# Mutating a nanobody against acyl carrier protein

The target is a bacterial acyl carrier protein.

Target sequence: MSTSDTVRSILVSKVYVEVPINEMDDDAGLRDDFGVDSLGFVELRAQLEDTFGIEIEDDDFNADNFSTIANIVGYVDRVKNGDAVGAPSTAQNT

Starting nanobody, numbered sequentially along its chain: QVQLVESGGGLVQVGGSLRLSCVVSGSDVRLLIIGWYRQAPGKRREMVADILMDWFEDYAGSVKGRFTISRDNAKKTSYLQMNNVKPEDTGVYYCRLLSRGIYWGQGTQVTVSS

Here is the predicted structure of the unmutated complex.
């Protein structure tokens, strides 16, 4: 399952976006086109961390990385390719 | 100990403006979502606006275009600028912080008079 397919699954099953997966344009806005609100973005961050085994820093939790599916996929792929930490459960976010 | 203190409430005439402030105090507090909620007598507390970190603002439909939320991270303060107020804006306004937990202020009264 591609990063993109996984992100779409999270949006439907964990964030409860009502747009069908096959209608989710990669460049559509999560806020304006999918209706994701503040709590939805917080849940999305947590689900991405858990699913991909990554830690998303506060500085990376921003509009540039989270505005569209394409942005999220690009961010996740960059972190996975550049990070060999492999210990997502040891993250201290404080 | 995390504490939220609202200020700036009071009496305002219909069509007027008012600015509320919420100061967050406490060591090592993470300001994830700061929001403003309001409660009129006999009604449920409702979301008015919130701001996720420094990049995502959300508003109730009833206040869009009239209210603006902002935050100053250096001062750990959120502001709610209320413009063109209406009688239905009357209520107690609460600041809410989502951090490692959910924290509420004590509320500040806003009364819109004609």
């Amino acid at each position: 399952m591609s990063t993109s397919d996984t992100v779409r699954s999270i949006l439907v099953s964990k964030v409860y976006v009502e747009v069908p997966i096959n209608e989710m344009d990669d460049d559509a806005g999560l806020r304006d086109d999918f209706g994701v609100d503040s709590l939805g973005f917080v849940e999305l961050r947590a689900q991405l961390e858990d699913t991909f085994g990554i830690e998303i820093e506060d500085d990376d939790f921003n509009a540039d990385n989270f505005s569209t599916i394409a942005n999220i996929v690009g961010y996740v792929d960059r972190v996975k390719n550049g990070d060999a930490v492999g210990a997502p459960s040891t993250a201290q976010n404080t | 100990q995390v504490q939220l203190v609202e200020s700036g409430g009071g009496l305002v005439q219909v069509g007027g403006s008012l600015r509320l402030s919420c100061v967050v105090s406490g060591s090592d507090v993470r300001l994830l979502i700061i929001g403003w909620y309001r409660q009129a007598p006999g009604k449920r507390r409702e979301m008015v606006a919130d701001i996720l970190m420094d990049w995502f603002e959300d508003y109730a439909g009833s206040v869009k275009g009239r209210f603006t939320i902002s935050r100053d991270n250096a001062k750990k303060t959120s502001y709610l600028q209320m413009n063109n107020v209406k009688p239905e804006d009357t209520g107690v306004y609460y600041c809410r912080l989502l951090s490692r937990g959910i924290y509420w202020g004590q509320g500040t009264q806003v009364t819109v008079s004609s």

All structures here are computed, so read every effect on binding as a prediction rather than a measurement.

## Glu57 to Val

Glu57, in the binder's CDR2 loop, hydrogen-bonds to target Arg31 through its backbone. Changing it to Val is predicted to make the nanobody bind about the same, so the starting sequence remains the working design.

Val57 keeps the bond, which probably explains the tolerance: a backbone contact need not depend on the side chain.

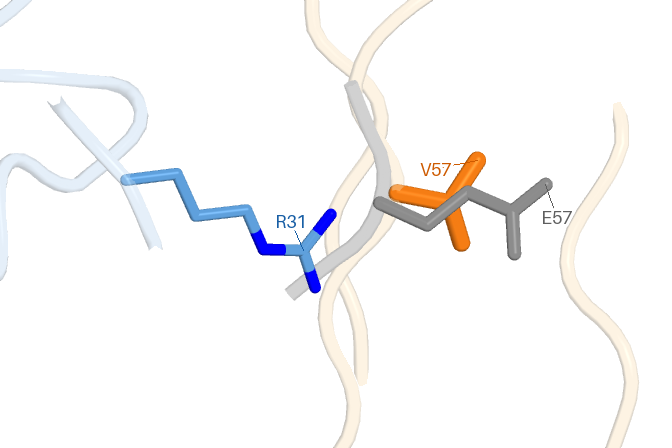
Glu57 to Val beside target Arg31, with the old side chain gray, the new one orange and the target blue. Each close-up shows one of several predicted models, with close polar atoms joined by dashes; some don't hold up in repeat predictions, and the text doesn't count them.

## Asp50 to Gln

Binder Asp50, also in CDR2, hydrogen-bonds to target Ser38. With Gln in its place, predicted binding is down, and Asp stays.

Gln50 only grazes Ser38, which now bonds to binder Asp58. The longer, more flexible side chain may place its polar end poorly for this hydroxyl.

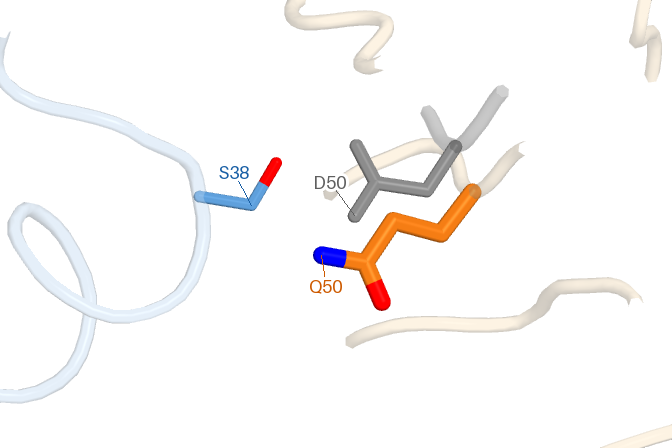
Asp50 to Gln, shown with target Ser38.

## Leu32 to Val

In CDR1, binder Leu32 rests against target Val42. Swapped into the working design, Val boosts predicted binding and is carried forward.

The smaller residue hardly reaches Val42, but binder Leu98 now packs there. Binder Trp55 meets target Phe66, and binder Asp58 forms a salt bridge with target Arg31. Trp55 loses a hydrogen bond to the target's Phe61 backbone, and binder Phe56 leaves target Asp37. The benefit may come from how the surrounding residues settle.

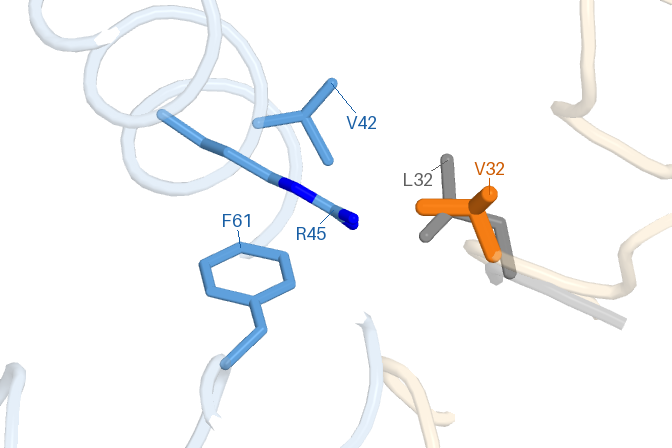
Leu32 to Val, with target Val42, Arg45 and Phe61.

## Asp50 to His

This variant puts an imidazole ring in place of binder Asp50, a hydrogen-bond partner of target Ser38. The computed verdict is destabilizing for binding, and the working design is unchanged.

His50 keeps the bond and adds packing against target Leu39. However, binder Asp58 loses its salt bridge to target Arg31 and sits near the like charge of target Asp37. In this background, those costs may outweigh the added contact.

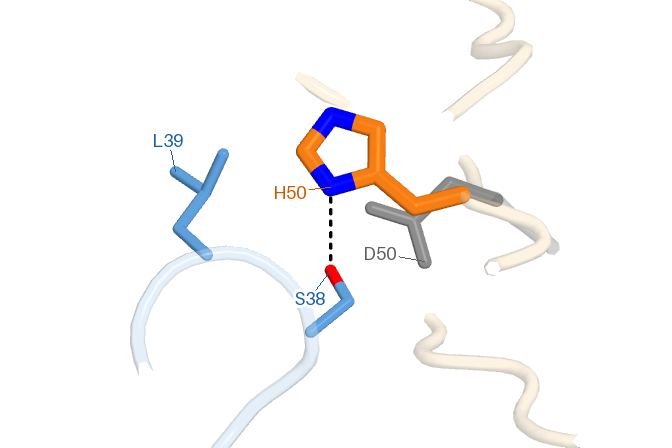
Asp50 to His, with target Ser38 and Leu39.

## Arg30 to Tyr and Trp55 to Val

Binder Arg30, in CDR1, forms a salt bridge with target Asp58 while lying near the positive target Arg45. Binder Trp55, in CDR2, covers target Phe41, Phe61, Asn62, Ala63 and Phe66. Together, the mutations are expected to make the nanobody bind worse, and neither is kept.

Tyr30 leans on target Asp59, Val55 just brushes Ala63, and the binder shifts. Losing the broad indole surface is a plausible cause, but its effect cannot be separated from that of the lost salt bridge.

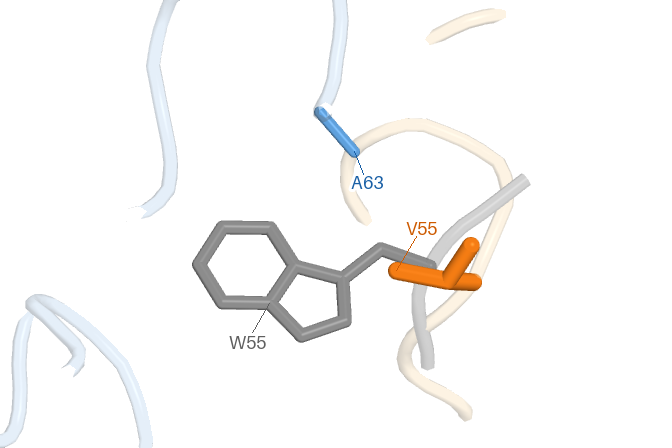
Trp55 to Val near target Ala63, with the old binder laid onto the new pose.

## Leu52 to Tyr

Binder Leu52, in CDR2, sits against target Ser38, Phe41 and Phe61. The prediction for Tyr is that binding goes down, so Leu remains.

Tyr52 touches target Asp37, Ser38 and Phe41 and hydrogen-bonds to the Ser38 backbone, but it leaves Phe61. The pose moves, and binder Ile33 loses target Ser38 and Leu39. A new hydrogen bond apparently cannot repay the disturbed packing.

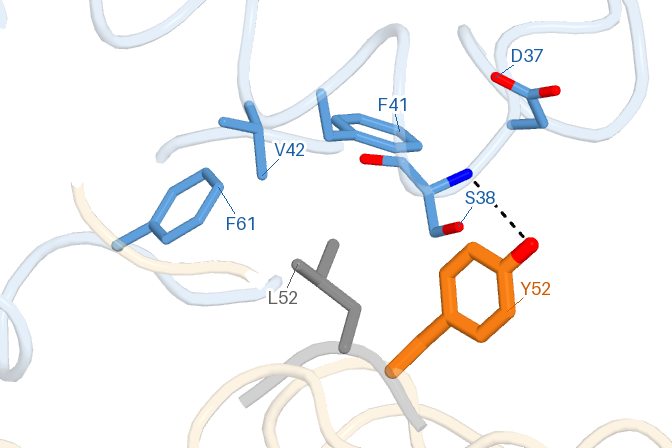
Leu52 to Tyr among target Asp37, Ser38, Phe41, Val42 and Phe61.

## Asp58 to Leu

The binder's Asp58 makes a salt bridge with target Arg31 and a hydrogen bond with target Ser38. Placed in the working design, Leu severely impairs modeled binding and is dropped.

Leu58 makes only glancing contact with target Asp37 and Ser38. A hydrocarbon side chain can supply neither polar interaction, which likely accounts for the loss.

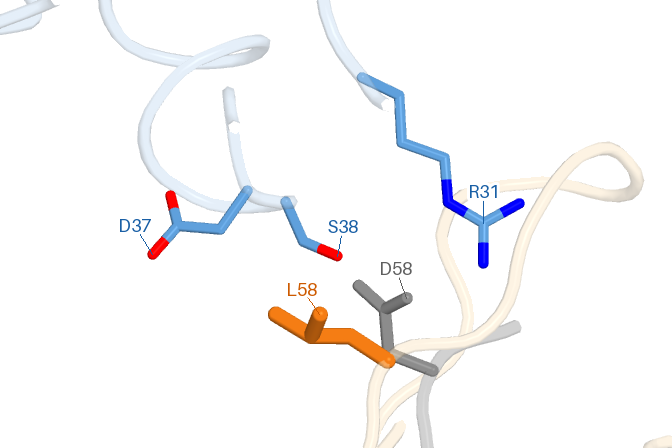
Binder Asp58 to Leu, with target Arg31, Asp37 and Ser38.

## Trp55 to Leu and Glu57 to Tyr

Binder Trp55 spans the target patch around Phe41, Phe61 and Phe66, while the backbone of binder Glu57 bonds to target Arg31. This pair of mutations is predicted to destabilize binding and is set aside.

Leu55 retains only target Ala63, and Tyr57 finds no lasting contact. The binder repositions, losing the Arg30 salt bridge and part of Ile33's packing. Leu may be too small for the patch, though Tyr57 could also contribute.

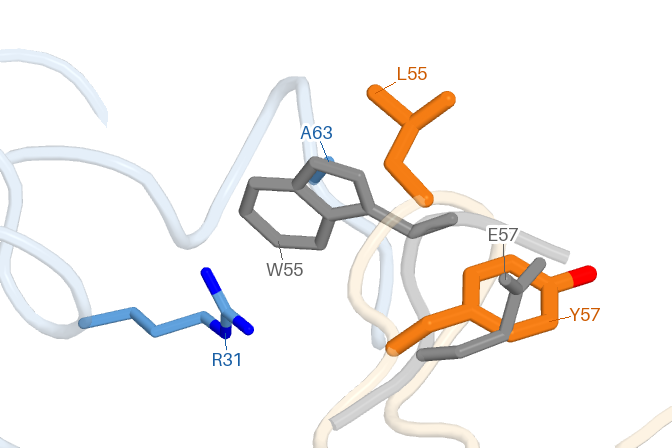
Trp55 to Leu and Glu57 to Tyr near target Arg31 and Ala63, with the old binder laid onto the new pose.

## Phe56 to Ile

Binder Phe56, in CDR2, lies against target Arg31, Ser38 and Phe41. Ile here is predicted to make the nanobody bind far worse, so Phe stays.

The variant cannot be placed reliably on the target, leaving no new contacts to interpret. One possibility is that a branched side chain cannot reproduce the fit of the flat ring.

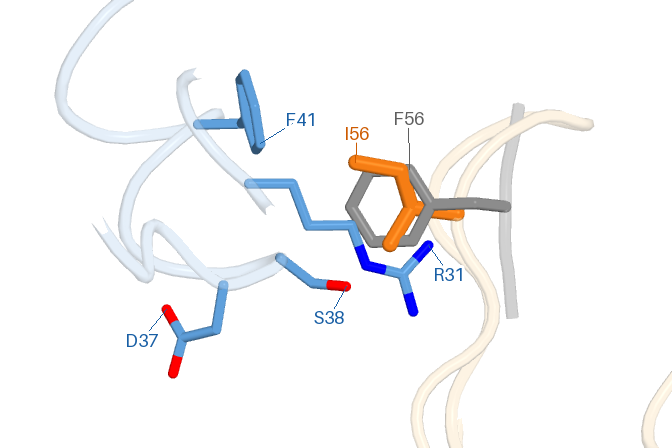
Phe56 to Ile, with target Arg31, Asp37, Ser38 and Phe41.

## Ile33 to Val and Met53 to Tyr

Binder Ile33, in CDR1, contacts the helical target residues Ser38, Leu39 and Val42. Binder Met53, in CDR2, touches target Asp58 and Phe61. For the double mutation, computed binding is down, and both are discarded.

Tyr53 keeps its neighbors and adds hydrogen bonds to target Arg45 and Asp58, while Val33 reaches only Ser38. The lost hydrophobic packing may outweigh the polar gains, but neither mutation is tested alone.

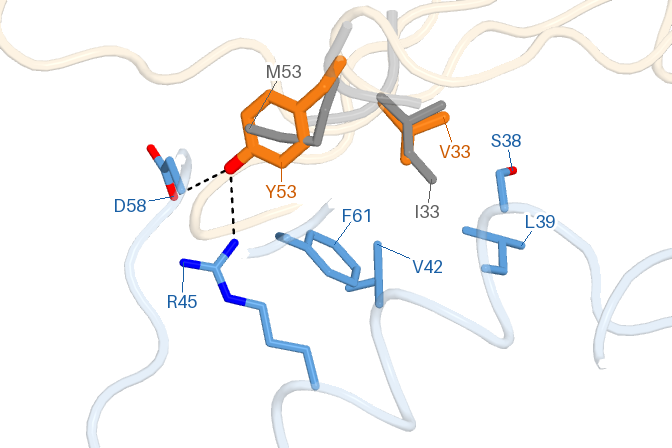
Ile33 to Val and Met53 to Tyr, with target Ser38, Leu39, Val42, Arg45, Asp58 and Phe61.

## Asp50 to Tyr

Binder Asp50 offers target Ser38 a short hydrogen-bonding side chain. Substituting Tyr sharply impairs predicted binding, and the mutation is not kept.

No dependable arrangement of the complex emerges, so contacts cannot explain the result. The long phenol side chain may simply need too much room.

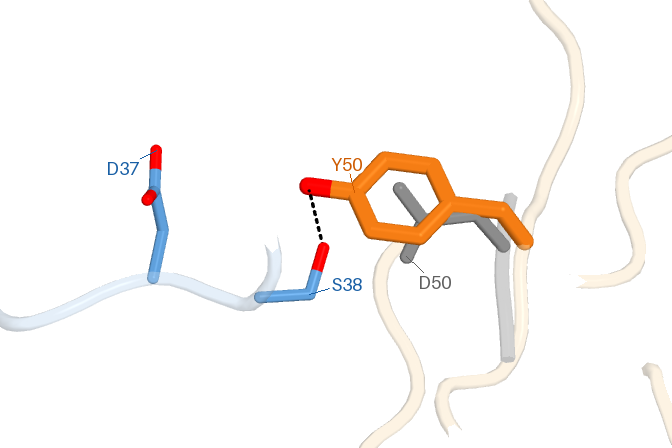
Asp50 to Tyr beside target Asp37 and Ser38.

## Ile33 to Tyr and Leu98 to Pro

Binder Ile33 touches target Ser38, Leu39 and Val42, and Leu98, in the binder's CDR3, also meets Val42. The modeled verdict is roughly neutral for binding, so the working design stands.

Tyr33 holds the same partners, Pro98 contacts Leu39 and Val42, and binder Val32 gains target Phe61. Keeping this helical surface covered may be why such different shapes are tolerated together.

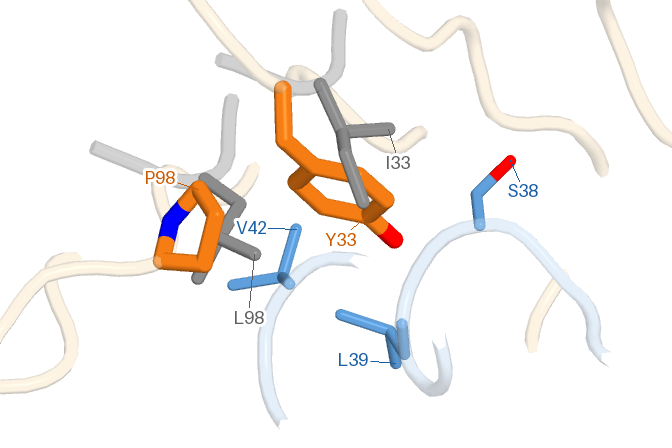
Ile33 to Tyr and Leu98 to Pro, with target Ser38, Leu39 and Val42.

## Phe56 to Trp

Here a larger aromatic replaces binder Phe56, which contacts target Arg31, Ser38 and Phe41. The nanobody is expected to bind worse, and Phe is retained.

Trp56 keeps only Arg31, and the binder shifts, taking Ile33 off target Leu39 and Val42. Alongside the Ile result, this suggests that the site prefers the particular size and shape of a phenyl ring.

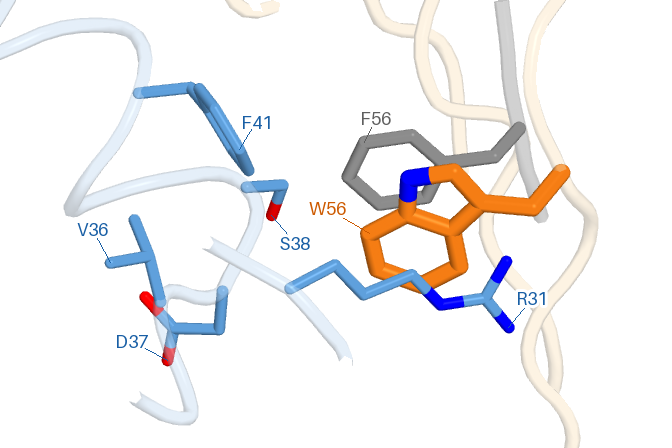
Phe56 to Trp among target Arg31, Val36, Asp37, Ser38 and Phe41.

## Leu52 to Gln

Binder Leu52 presents a nonpolar surface to target Ser38, Phe41 and Phe61. With Gln, predicted binding falls, so Leu stays.

In a shifted pose, Gln52 only skims target Arg31, Asp37, Ser38 and Phe41. An amide is costly to bury without hydrogen-bond partners and probably suits the phenylalanine rings poorly.

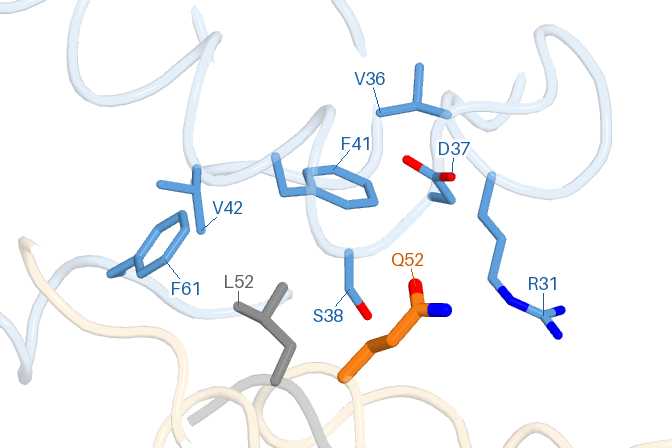
Leu52 to Gln, with target residues including Arg31, Asp37, Ser38, Phe41 and Phe61.

## Ile33 to Leu

This mutation moves the branch point of binder Ile33, which lies on target Ser38, Leu39 and Val42. Swapped into the working design, Leu greatly boosts predicted binding and is carried forward.

Leu33 touches the same residues. Binder Val32 gains target Phe61, and binder Arg30 moves its salt bridge from target Asp58 to Asp59. These contacts do not fully explain so large a gain, though Leu's shape may fit the helix more closely.

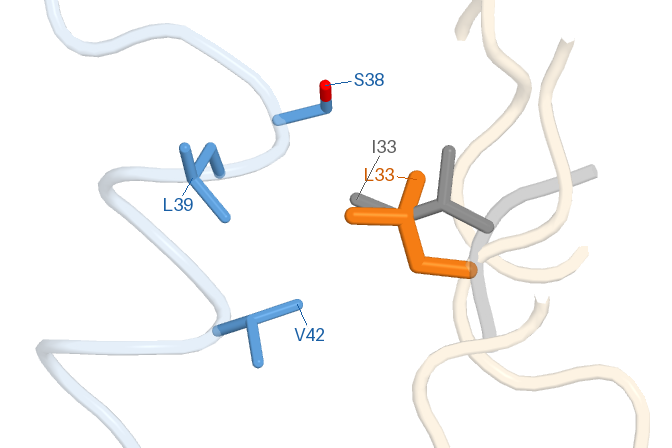
Ile33 to Leu, with target Ser38, Leu39 and Val42.

## Trp55 to Ile

Binder Trp55 now covers target Phe41, Asn62, Ala63, Phe66 and Ser67. Ile is computed to be strongly destabilizing for binding and is rejected.

Ile55 reaches target Phe41, Phe61, Asn62 and Ala63 but misses Phe66 and Ser67. Binder Leu33 also loses target Leu39, and binder Leu52 loses target Ser38. This variant isolates position 55 and supports the inference that the indole's breadth matters.

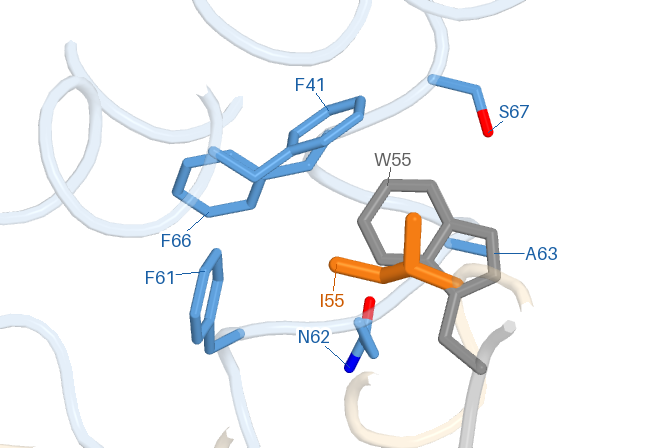
Trp55 to Ile among target Phe41, Phe61, Asn62, Ala63, Phe66 and Ser67.

## Leu52 to Trp

Binder Leu52 still contacts target Ser38, Phe41 and Phe61. Trp is predicted to make the nanobody bind much worse, and it is not adopted.

Trp52 keeps both phenylalanines, but binder Leu33 leaves target Leu39 and Val42 for Phe61, and binder Trp55 loses target Asn62. Despite some new contacts elsewhere, the added bulk seems to displace useful neighbors, as with Tyr.

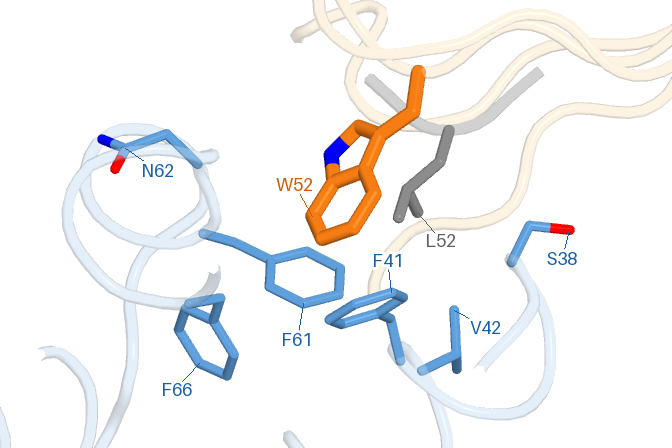
Leu52 to Trp, with target Ser38, Phe41, Val42, Phe61, Asn62 and Phe66.

## Asp50 to His and Leu98 to Ile

Binder Asp50 hydrogen-bonds to target Ser38, while binder Leu98 now only lightly touches target Leu39 and Val42. For this pair, predicted binding is up, and both mutations join the working design.

His50 keeps the Ser38 bond and adds Leu39, while Ile98 stays in marginal contact. Binder Asp58 again loses its salt bridge to target Arg31. His50 alone made the same trade unfavorably, so the contacts do not explain the reversal. Ile98, the Leu33 background or their combination with His50 could be responsible.

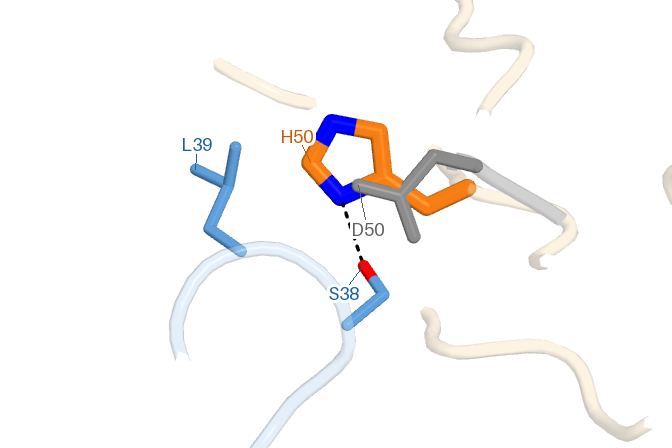
Asp50 to His, with target Ser38 and Leu39.

## What the predictions favor for this target

The best design overall carries Leu32 to Val, Ile33 to Leu, Asp50 to His and Leu98 to Ile. It is predicted to bind far better than the starting nanobody, with a confidently modeled interface.

Final sequence: QVQLVESGGGLVQVGGSLRLSCVVSGSDVRLVLIGWYRQAPGKRREMVAHILMDWFEDYAGSVKGRFTISRDNAKKTSYLQMNNVKPEDTGVYYCRLISRGIYWGQGTQVTVSS

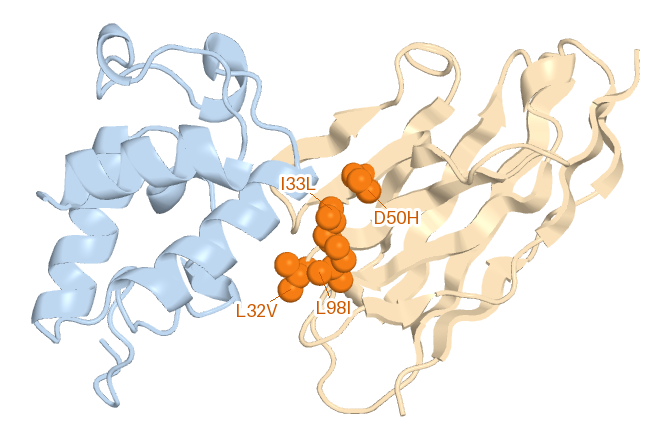
The whole final complex, with the target pale blue, the binder pale orange and side chains that differ from the start as orange spheres.

The predictions favor a closely fitted hydrophobic center around target Phe41. In the binder, that means Leu at 52, Phe at 56 and a broad Trp at 55 extending to target Phe66. In CDR1, they favor Leu at 33 against target Ser38, Leu39 and Val42, and the smaller Val at 32 beside target Phe61. Binder Arg30 pairs with an acidic target residue, although its contribution is never isolated.

Target Ser38 appears to want polar partners. Binder Asp58 supplies one even without its salt bridge. Position 50 supplies another, as Asp or as His, with His favored only in the design that also has Leu33 and Ile98.

The models argue against aromatic bulk or Gln at binder position 52, smaller aliphatic residues at 55, Ile or Trp at 56, Gln or Tyr at 50, and Leu at 58. Every variant that shifts the pose is predicted to bind worse, so the favored mutations are modest changes of shape around an intact center.